# Mutating a minibinder against a TrmB family regulator

A lysine projecting from one helix stood out in this binding site, offering a charged tip for salt bridges and a hydrocarbon stem for packing. It belonged to the target, a TrmB family transcriptional regulator from Candidatus Thermoplasmatota, possibly represented here by a single domain. All structures and binding outcomes below were computed, and none was tested by experiment.

Target sequence: MTLFKPYEMMDCDDLMKCVFNLNDLDINVYMILAKIGETRVEKLSELLGREKSTIYRSLQKLVSCGICIKKSNNIETGGYFYTYIPLSKDKVKKKLEECIENWYKCLKKKIREFKL

Starting minibinder, 93 residues: DEELNESKYDLLILVYDLAQENPEEKAQYAQYIQQFDQMYKQIKQNPQQSLDQLEQHLNEFEQAENISPELRRKVRRTVRRIRRIIRRVRRRL

The lysine was target K35. From the binder's first helix, E6 formed salt bridges with target K35 and K89, and D10 also paired with K35. Binder Y9 hydrogen-bonded to target N28 and packed against N28, M31, I32 and K35. Farther along, binder I13 lay against target I32, K35 and I36, and binder Y16 against target K43, E46 and L47. From the second helix, Y29 reached target L47 and I33 reached target L48.

Each step mutated the parent, meaning the best binder so far, and was judged against it.

## Step 1: E6L + Y9F

With E6L + Y9F introduced, predicted affinity fell sharply. No reliable bound structure emerged. Leucine lacked the charge that had paired E6 with target K35 and K89, and phenylalanine lacked the hydroxyl available for bonding to target N28. Either loss could have been responsible, and the parent was kept.

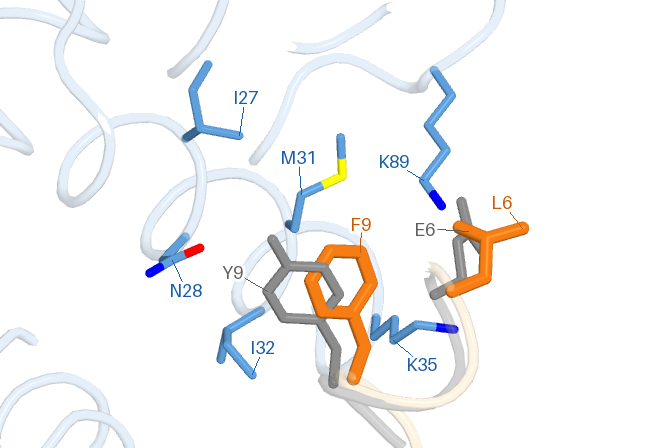
Y9F and E6L overlaid on the parent's pose near target N28, K35 and K89, with old side chains gray, new ones orange and target residues blue. Each close-up shows one of several predicted models, with close polar atoms joined by dashes; the description keeps to bonds found in a majority of the models.

## Step 2: Y16V + I33N

Set against the parent, Y16V + I33N proved far inferior in predicted binding. Valine still touched target E46 and L47 but lost the packing on K43 and the hydrogen bond to E46. Polar N33 gave up target L48, and binder E6 lost its salt bridge to target K35. Reduced nonpolar coverage was a plausible cause.

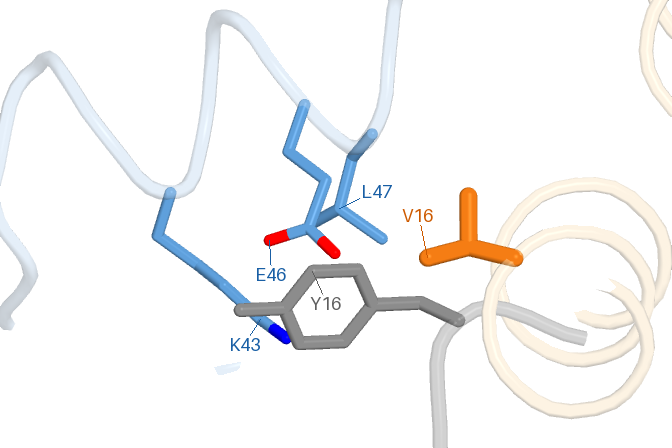
Y16V beside target K43, E46 and L47.

## Step 3: I13Y + Y29D

For I13Y + Y29D, the computed verdict was strongly unfavorable. The complex could not be modelled with confidence. Tyrosine may have crowded the space that I13 occupied against target I32, K35 and I36, while aspartate replaced a ring resting on target L47 with a charge.

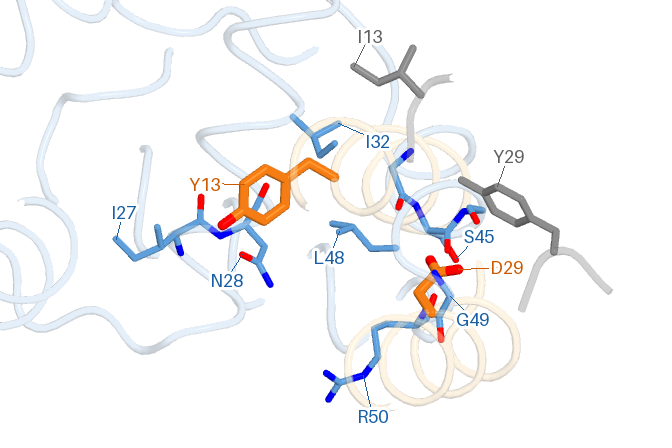
I13Y and Y29D superimposed on the parent's pose, with target I32, E46 and L48 among the residues drawn.

## Step 4: K41R + V89L

The binder bearing K41R + V89L was predicted to engage the target more tightly, and it became the parent. Neither position, in the second and fourth helices respectively, held a steady target contact before or after, and binder I33 even loosened from target L48. The contacts did not explain the gain, although leucine's greater helix propensity may have helped the fold.

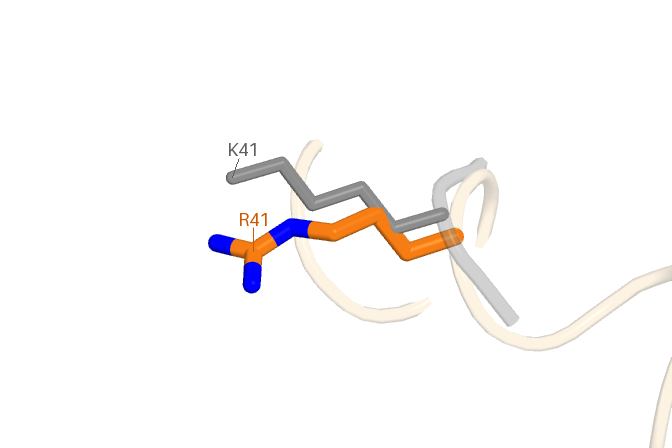
K41R, with no target residue near enough to be drawn.

## Step 5: L12I + Y16F

After L12I + Y16F, modelled affinity dropped steeply. I12 packed on target I32, which leucine had only grazed. F16 retained the packing on target K43, E46 and L47 but could not hydrogen-bond to E46, and binder Y29 came away from target L47. The missing hydroxyl or the branched isoleucine might have unsettled this end of the interface.

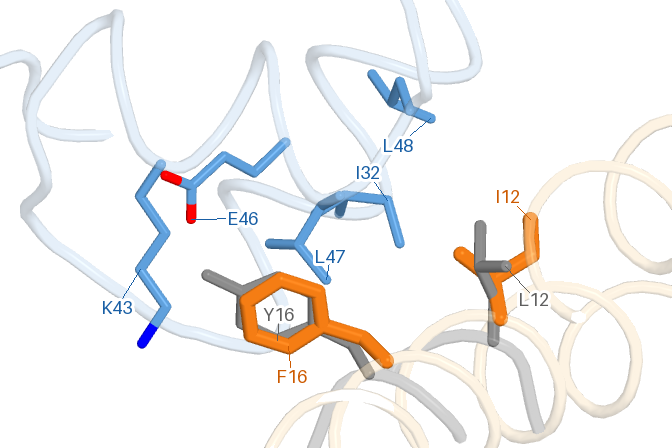
Y16F and L12I with target I32, K43, E46, L47 and L48.

## Step 6: I13M + I33N

The I13M + I33N variant was far inferior to the parent in computed binding. Methionine kept target I32 and I36 but exchanged K35 for L47. N33 hydrogen-bonded to the backbone of target L47, while binder Y29 lost its hold there. Binder K8, Y9 and Y16 gained hydrogen bonds to target N28, D13 and K43 respectively, showing that added polar contacts need not improve a design.

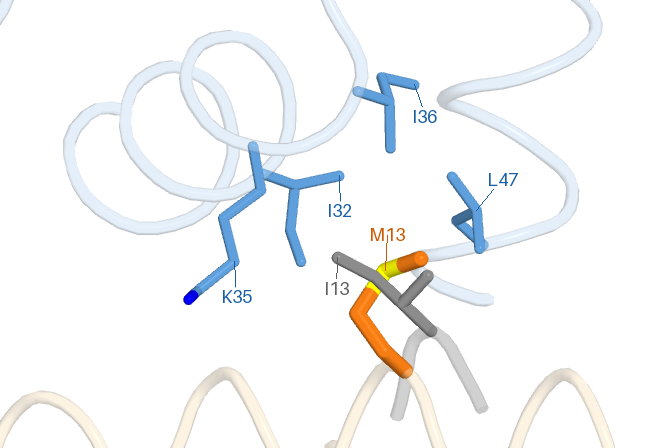
I13M among target I32, K35, I36 and L47.

## Step 7: Y9E + L12M

The prediction for Y9E + L12M was heavily unfavorable. No dependable pose was found. Binder L12 had made only marginal contact, whereas Y9 had lain across target N28, M31, I32 and K35. Replacing that ring with a carboxylate beside nonpolar side chains seemed the likelier cause.

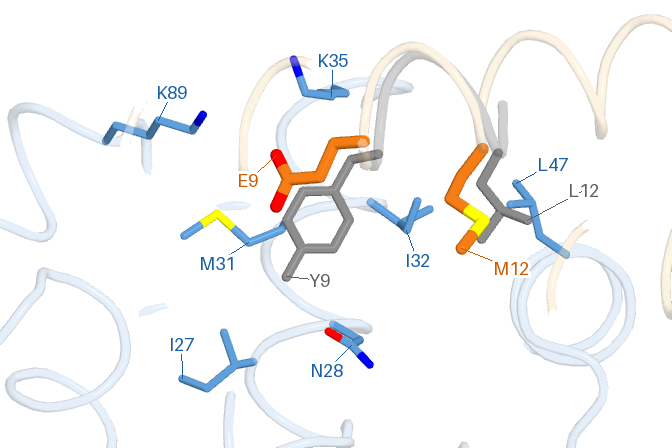
Y9E and L12M placed on the parent's pose near target N28, M31, I32 and L47.

## Step 8: N5R + L12F

Carrying N5R + L12F, the binder was expected to hold the target more tightly, and it replaced the parent. Where N5 had merely brushed target D13, arginine formed a salt bridge with it and packed on C12, D13 and M31. F12 turned leucine's glancing contacts into packing on target I32 and L48. Both larger side chains apparently filled underused space, though their contributions were not separated.

Elsewhere, binder K8 and D37 gained hydrogen bonds to target N28, and binder A30 settled against target G49. Binder I13 lost contact with target I36.

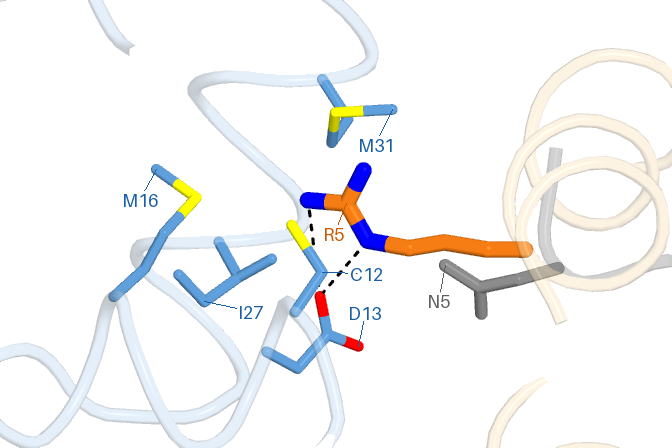
N5R beside target C12, D13 and M31.

## Step 9: R5I + Y9E

With R5I + Y9E in place, predicted affinity plunged. The model gave no trustworthy complex. Isoleucine could not replace the salt bridge to target D13, and glutamate again removed the ring that had covered target M31 and I32.

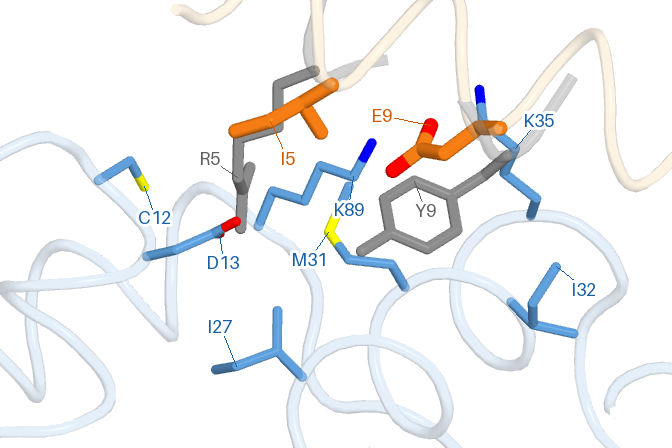
Y9E and R5I overlaid on the parent's pose near target D13, M31, I32 and K35.

## Step 10: E6Q + F12I

Compared with the parent, E6Q + F12I showed much poorer modelled binding. Glutamine hydrogen-bonded to target K35, but the salt bridges to K35 and K89 were gone. I12 kept target I32 without reaching L48. Binder A30 left target G49, and I13 regained target I36. Lost charge and lost reach probably both counted.

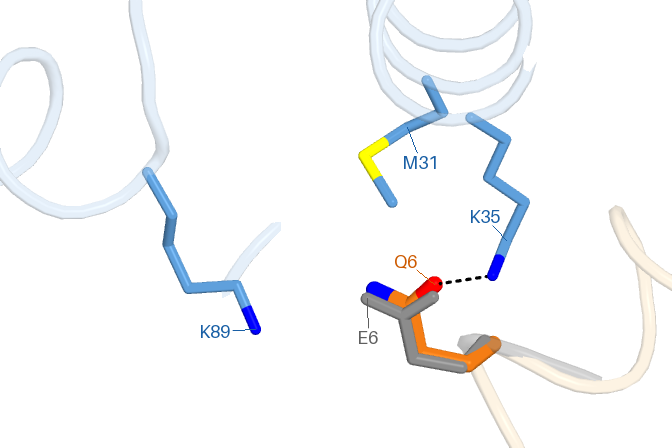
E6Q with target M31, K35 and K89.

## Step 11: E6A + D37N

The computed verdict on E6A + D37N was decidedly unfavorable. The binder could not be placed with confidence. Alanine offered nothing to target K35 and K89, whereas asparagine could in principle have kept D37's hydrogen bond to target N28. Suspicion therefore fell mainly on position 6.

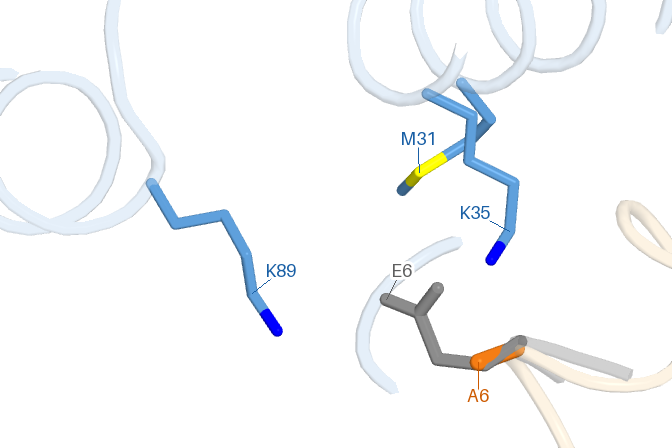
E6A near target M31, K35 and K89.

## Step 12: R5Y + Y16E

The binder with R5Y + Y16E was predicted to bind far less tightly than the parent. Y5 still touched target D13 and M31, but a hydrogen bond replaced the salt bridge and C12 was released. E16 lost target K43 and brought a negative charge close to target E46, a likely repulsion. Binder Y29 and A30 also left target L47 and G49.

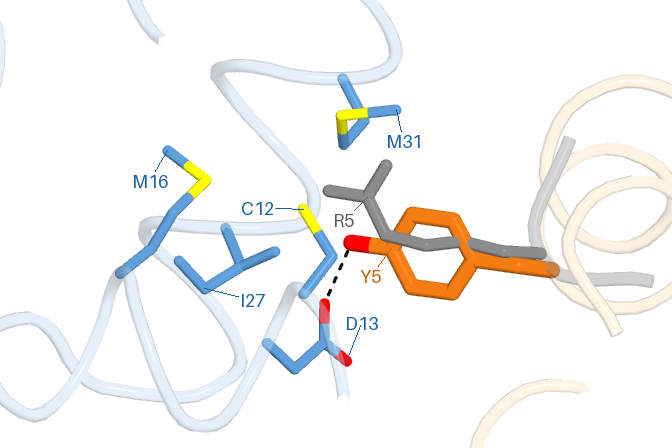
R5Y beside target C12, D13 and M31.

## Step 13: R5N + R41Y

Introducing R5N + R41Y lowered predicted affinity greatly. N5 hydrogen-bonded to target D13 but lacked arginine's charge and its packing on C12 and M31. Y41 made no steady contact, where arginine had skimmed target D24. Binder Y29 and A30 again lost their contacts. Because both mutations removed residues gained in earlier improvements, neither could be blamed alone.

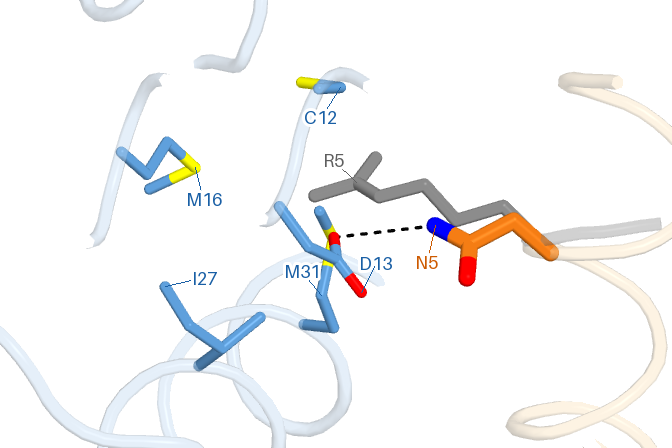
R5N with target C12, D13 and M31.

## Step 14: Y29S + I33V

Set against the parent, Y29S + I33V was superior in predicted binding and was carried forward. Serine abandoned tyrosine's packing and backbone hydrogen bond at target L47. V33, however, packed on target L48, which isoleucine had by then only grazed. Binder I13 regained target I36, while Y16 lost its hydrogen bond to target E46.

Smaller side chains may have let the second helix sit more comfortably. Y29's contacts, lost in several poorer variants, were evidently dispensable in this setting.

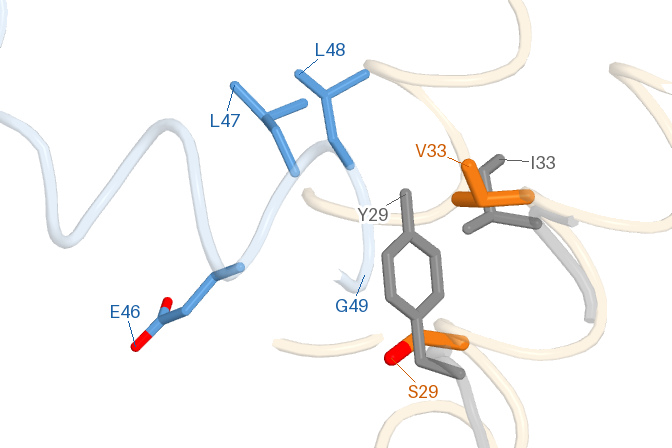
I33V and Y29S near target E46, L47, L48 and G49.

## Step 15: D10N + D37P

For D10N + D37P, the modelled result was very unfavorable. No credible pose remained. Asparagine removed the charge that had paired with target K35. Proline removed a hydrogen-bonding partner of target N28 and, lacking a backbone NH, probably distorted the second helix.

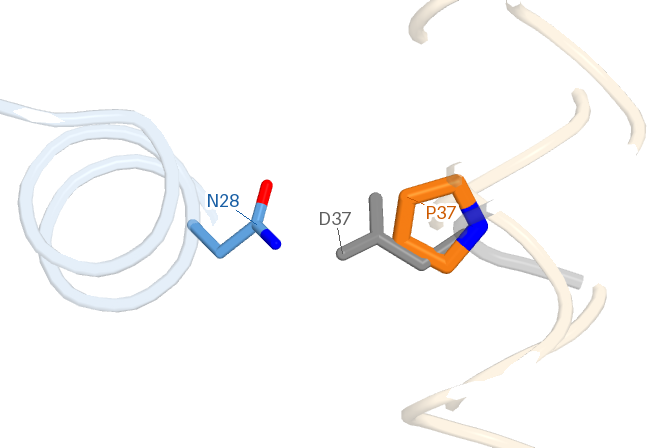
D37P superimposed on the parent's pose near target N28.

## Step 16: F12I + Q34E

The binder bearing F12I + Q34E was expected to engage the target less tightly, though the loss was not severe. As in step 10, isoleucine retained target I32 but lost L48. E34 made no steady contact, and glutamine had only brushed target G49, so the missing ring was the more evident explanation.

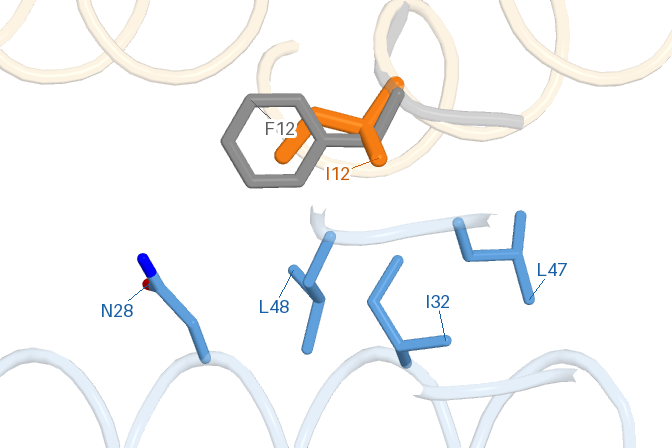
F12I among target N28, I32, L47 and L48.

## Step 17: Y9F + R41E

With Y9F + R41E introduced, computed affinity fell a long way. The bound arrangement became uncertain. As in step 1, F9 lacked the hydroxyl for bonding to target N28. The charge reversal at position 41, near target D24, could also have contributed.

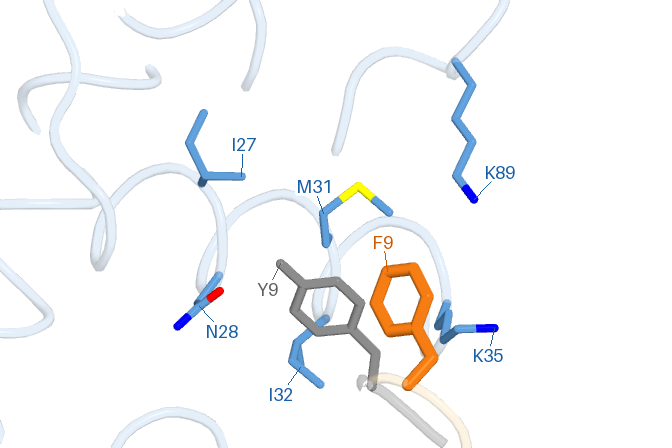
Y9F overlaid on the parent's pose near target N28, M31, I32 and K35.

## Step 18: Y16N + Q20P

The Y16N + Q20P variant fell far below the parent in predicted binding. N16 kept only target L47, losing K43 and E46. P20 lost glutamine's faint contact with target E46 and may have disturbed the first helix. Binder R5 also slipped from target M31. A new salt bridge from binder R41 to target D24 and a hydrogen bond from binder Q34 to the target G49 backbone did not compensate.

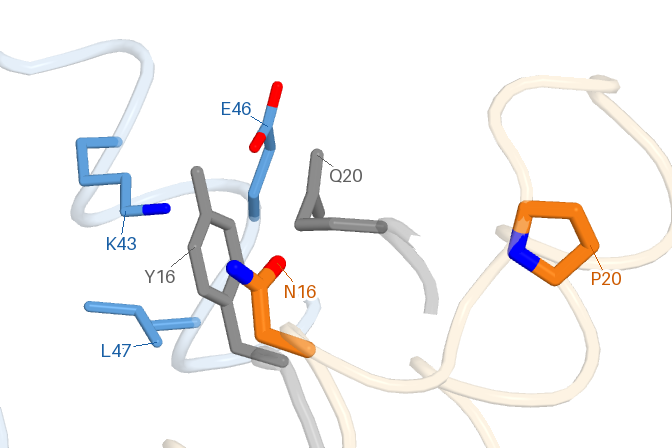
Y16N and Q20P beside target K43, E46 and L47.

## Step 19: K8T + V33I

The predicted verdict on K8T + V33I was sharply unfavorable. No convincing complex was obtained. Threonine was probably too short to preserve K8's hydrogen bond to target N28. Isoleucine enlarged the side chain facing target L48, but earlier parents had accommodated it, making K8T the stronger suspect.

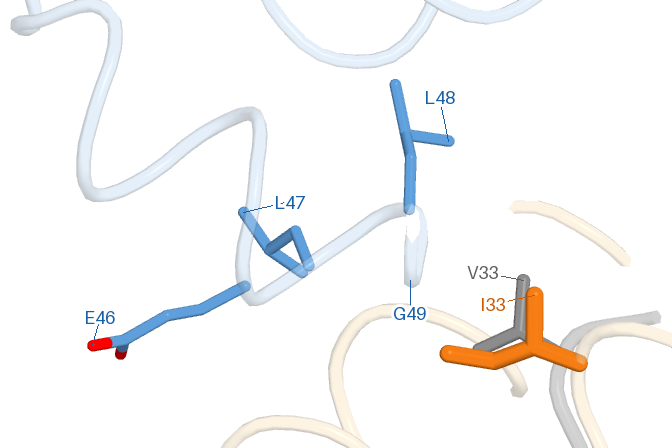
V33I placed on the parent's pose near target E46, L47, L48 and G49.

## The resulting design

The best design came from step 14 and carried N5R, L12F, Y29S, I33V, K41R and V89L. Its predicted binding was far better than that of the starting design, and its interface was modelled with confidence.

Final sequence: DEELRESKYDLFILVYDLAQENPEEKAQSAQYVQQFDQMYRQIKQNPQQSLDQLEQHLNEFEQAENISPELRRKVRRTVRRIRRIIRRLRRRL

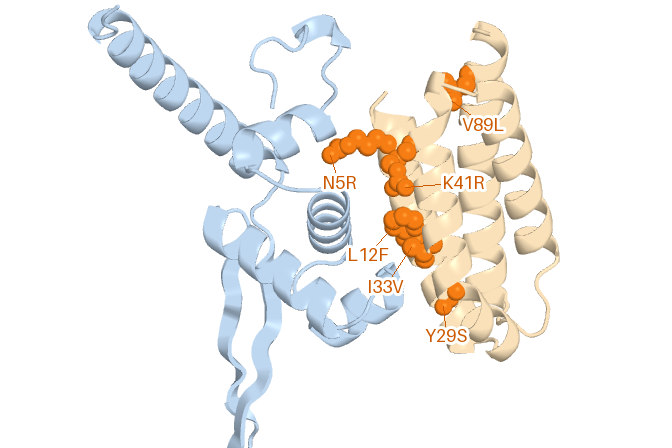
The whole final complex, with the target pale blue, the binder pale orange and side chains that differ from the start shown as orange spheres.

## What the target wants from a binder

Because mutations came in pairs, preferences at single positions remained inferences. The predictions favored a first helix with complementary charges: arginine at binder position 5 for target D13, glutamate at 6 for target K35 and K89, and aspartate at 10 for K35. They also favored hydrogen-bonding partners around target N28, supplied by binder K8, Y9 and D37.

For packing, the preferred binder residues were tyrosine at 9 over target M31 and I32, phenylalanine at 12 spanning target I32 and L48, isoleucine at 13 against target I32, K35 and I36, and tyrosine at 16 across target K43, E46 and L47. On the second helix, the small S29, A30 and V33 did well together beside target L48 and G49. R41 and L89 were worth retaining, although no contact explained their benefit.

The predictions argued against neutralizing binder positions 5, 6 or 10, replacing either interface tyrosine, shrinking F12, placing asparagine at 33, bringing an acid next to target E46, or putting proline into the binding helices.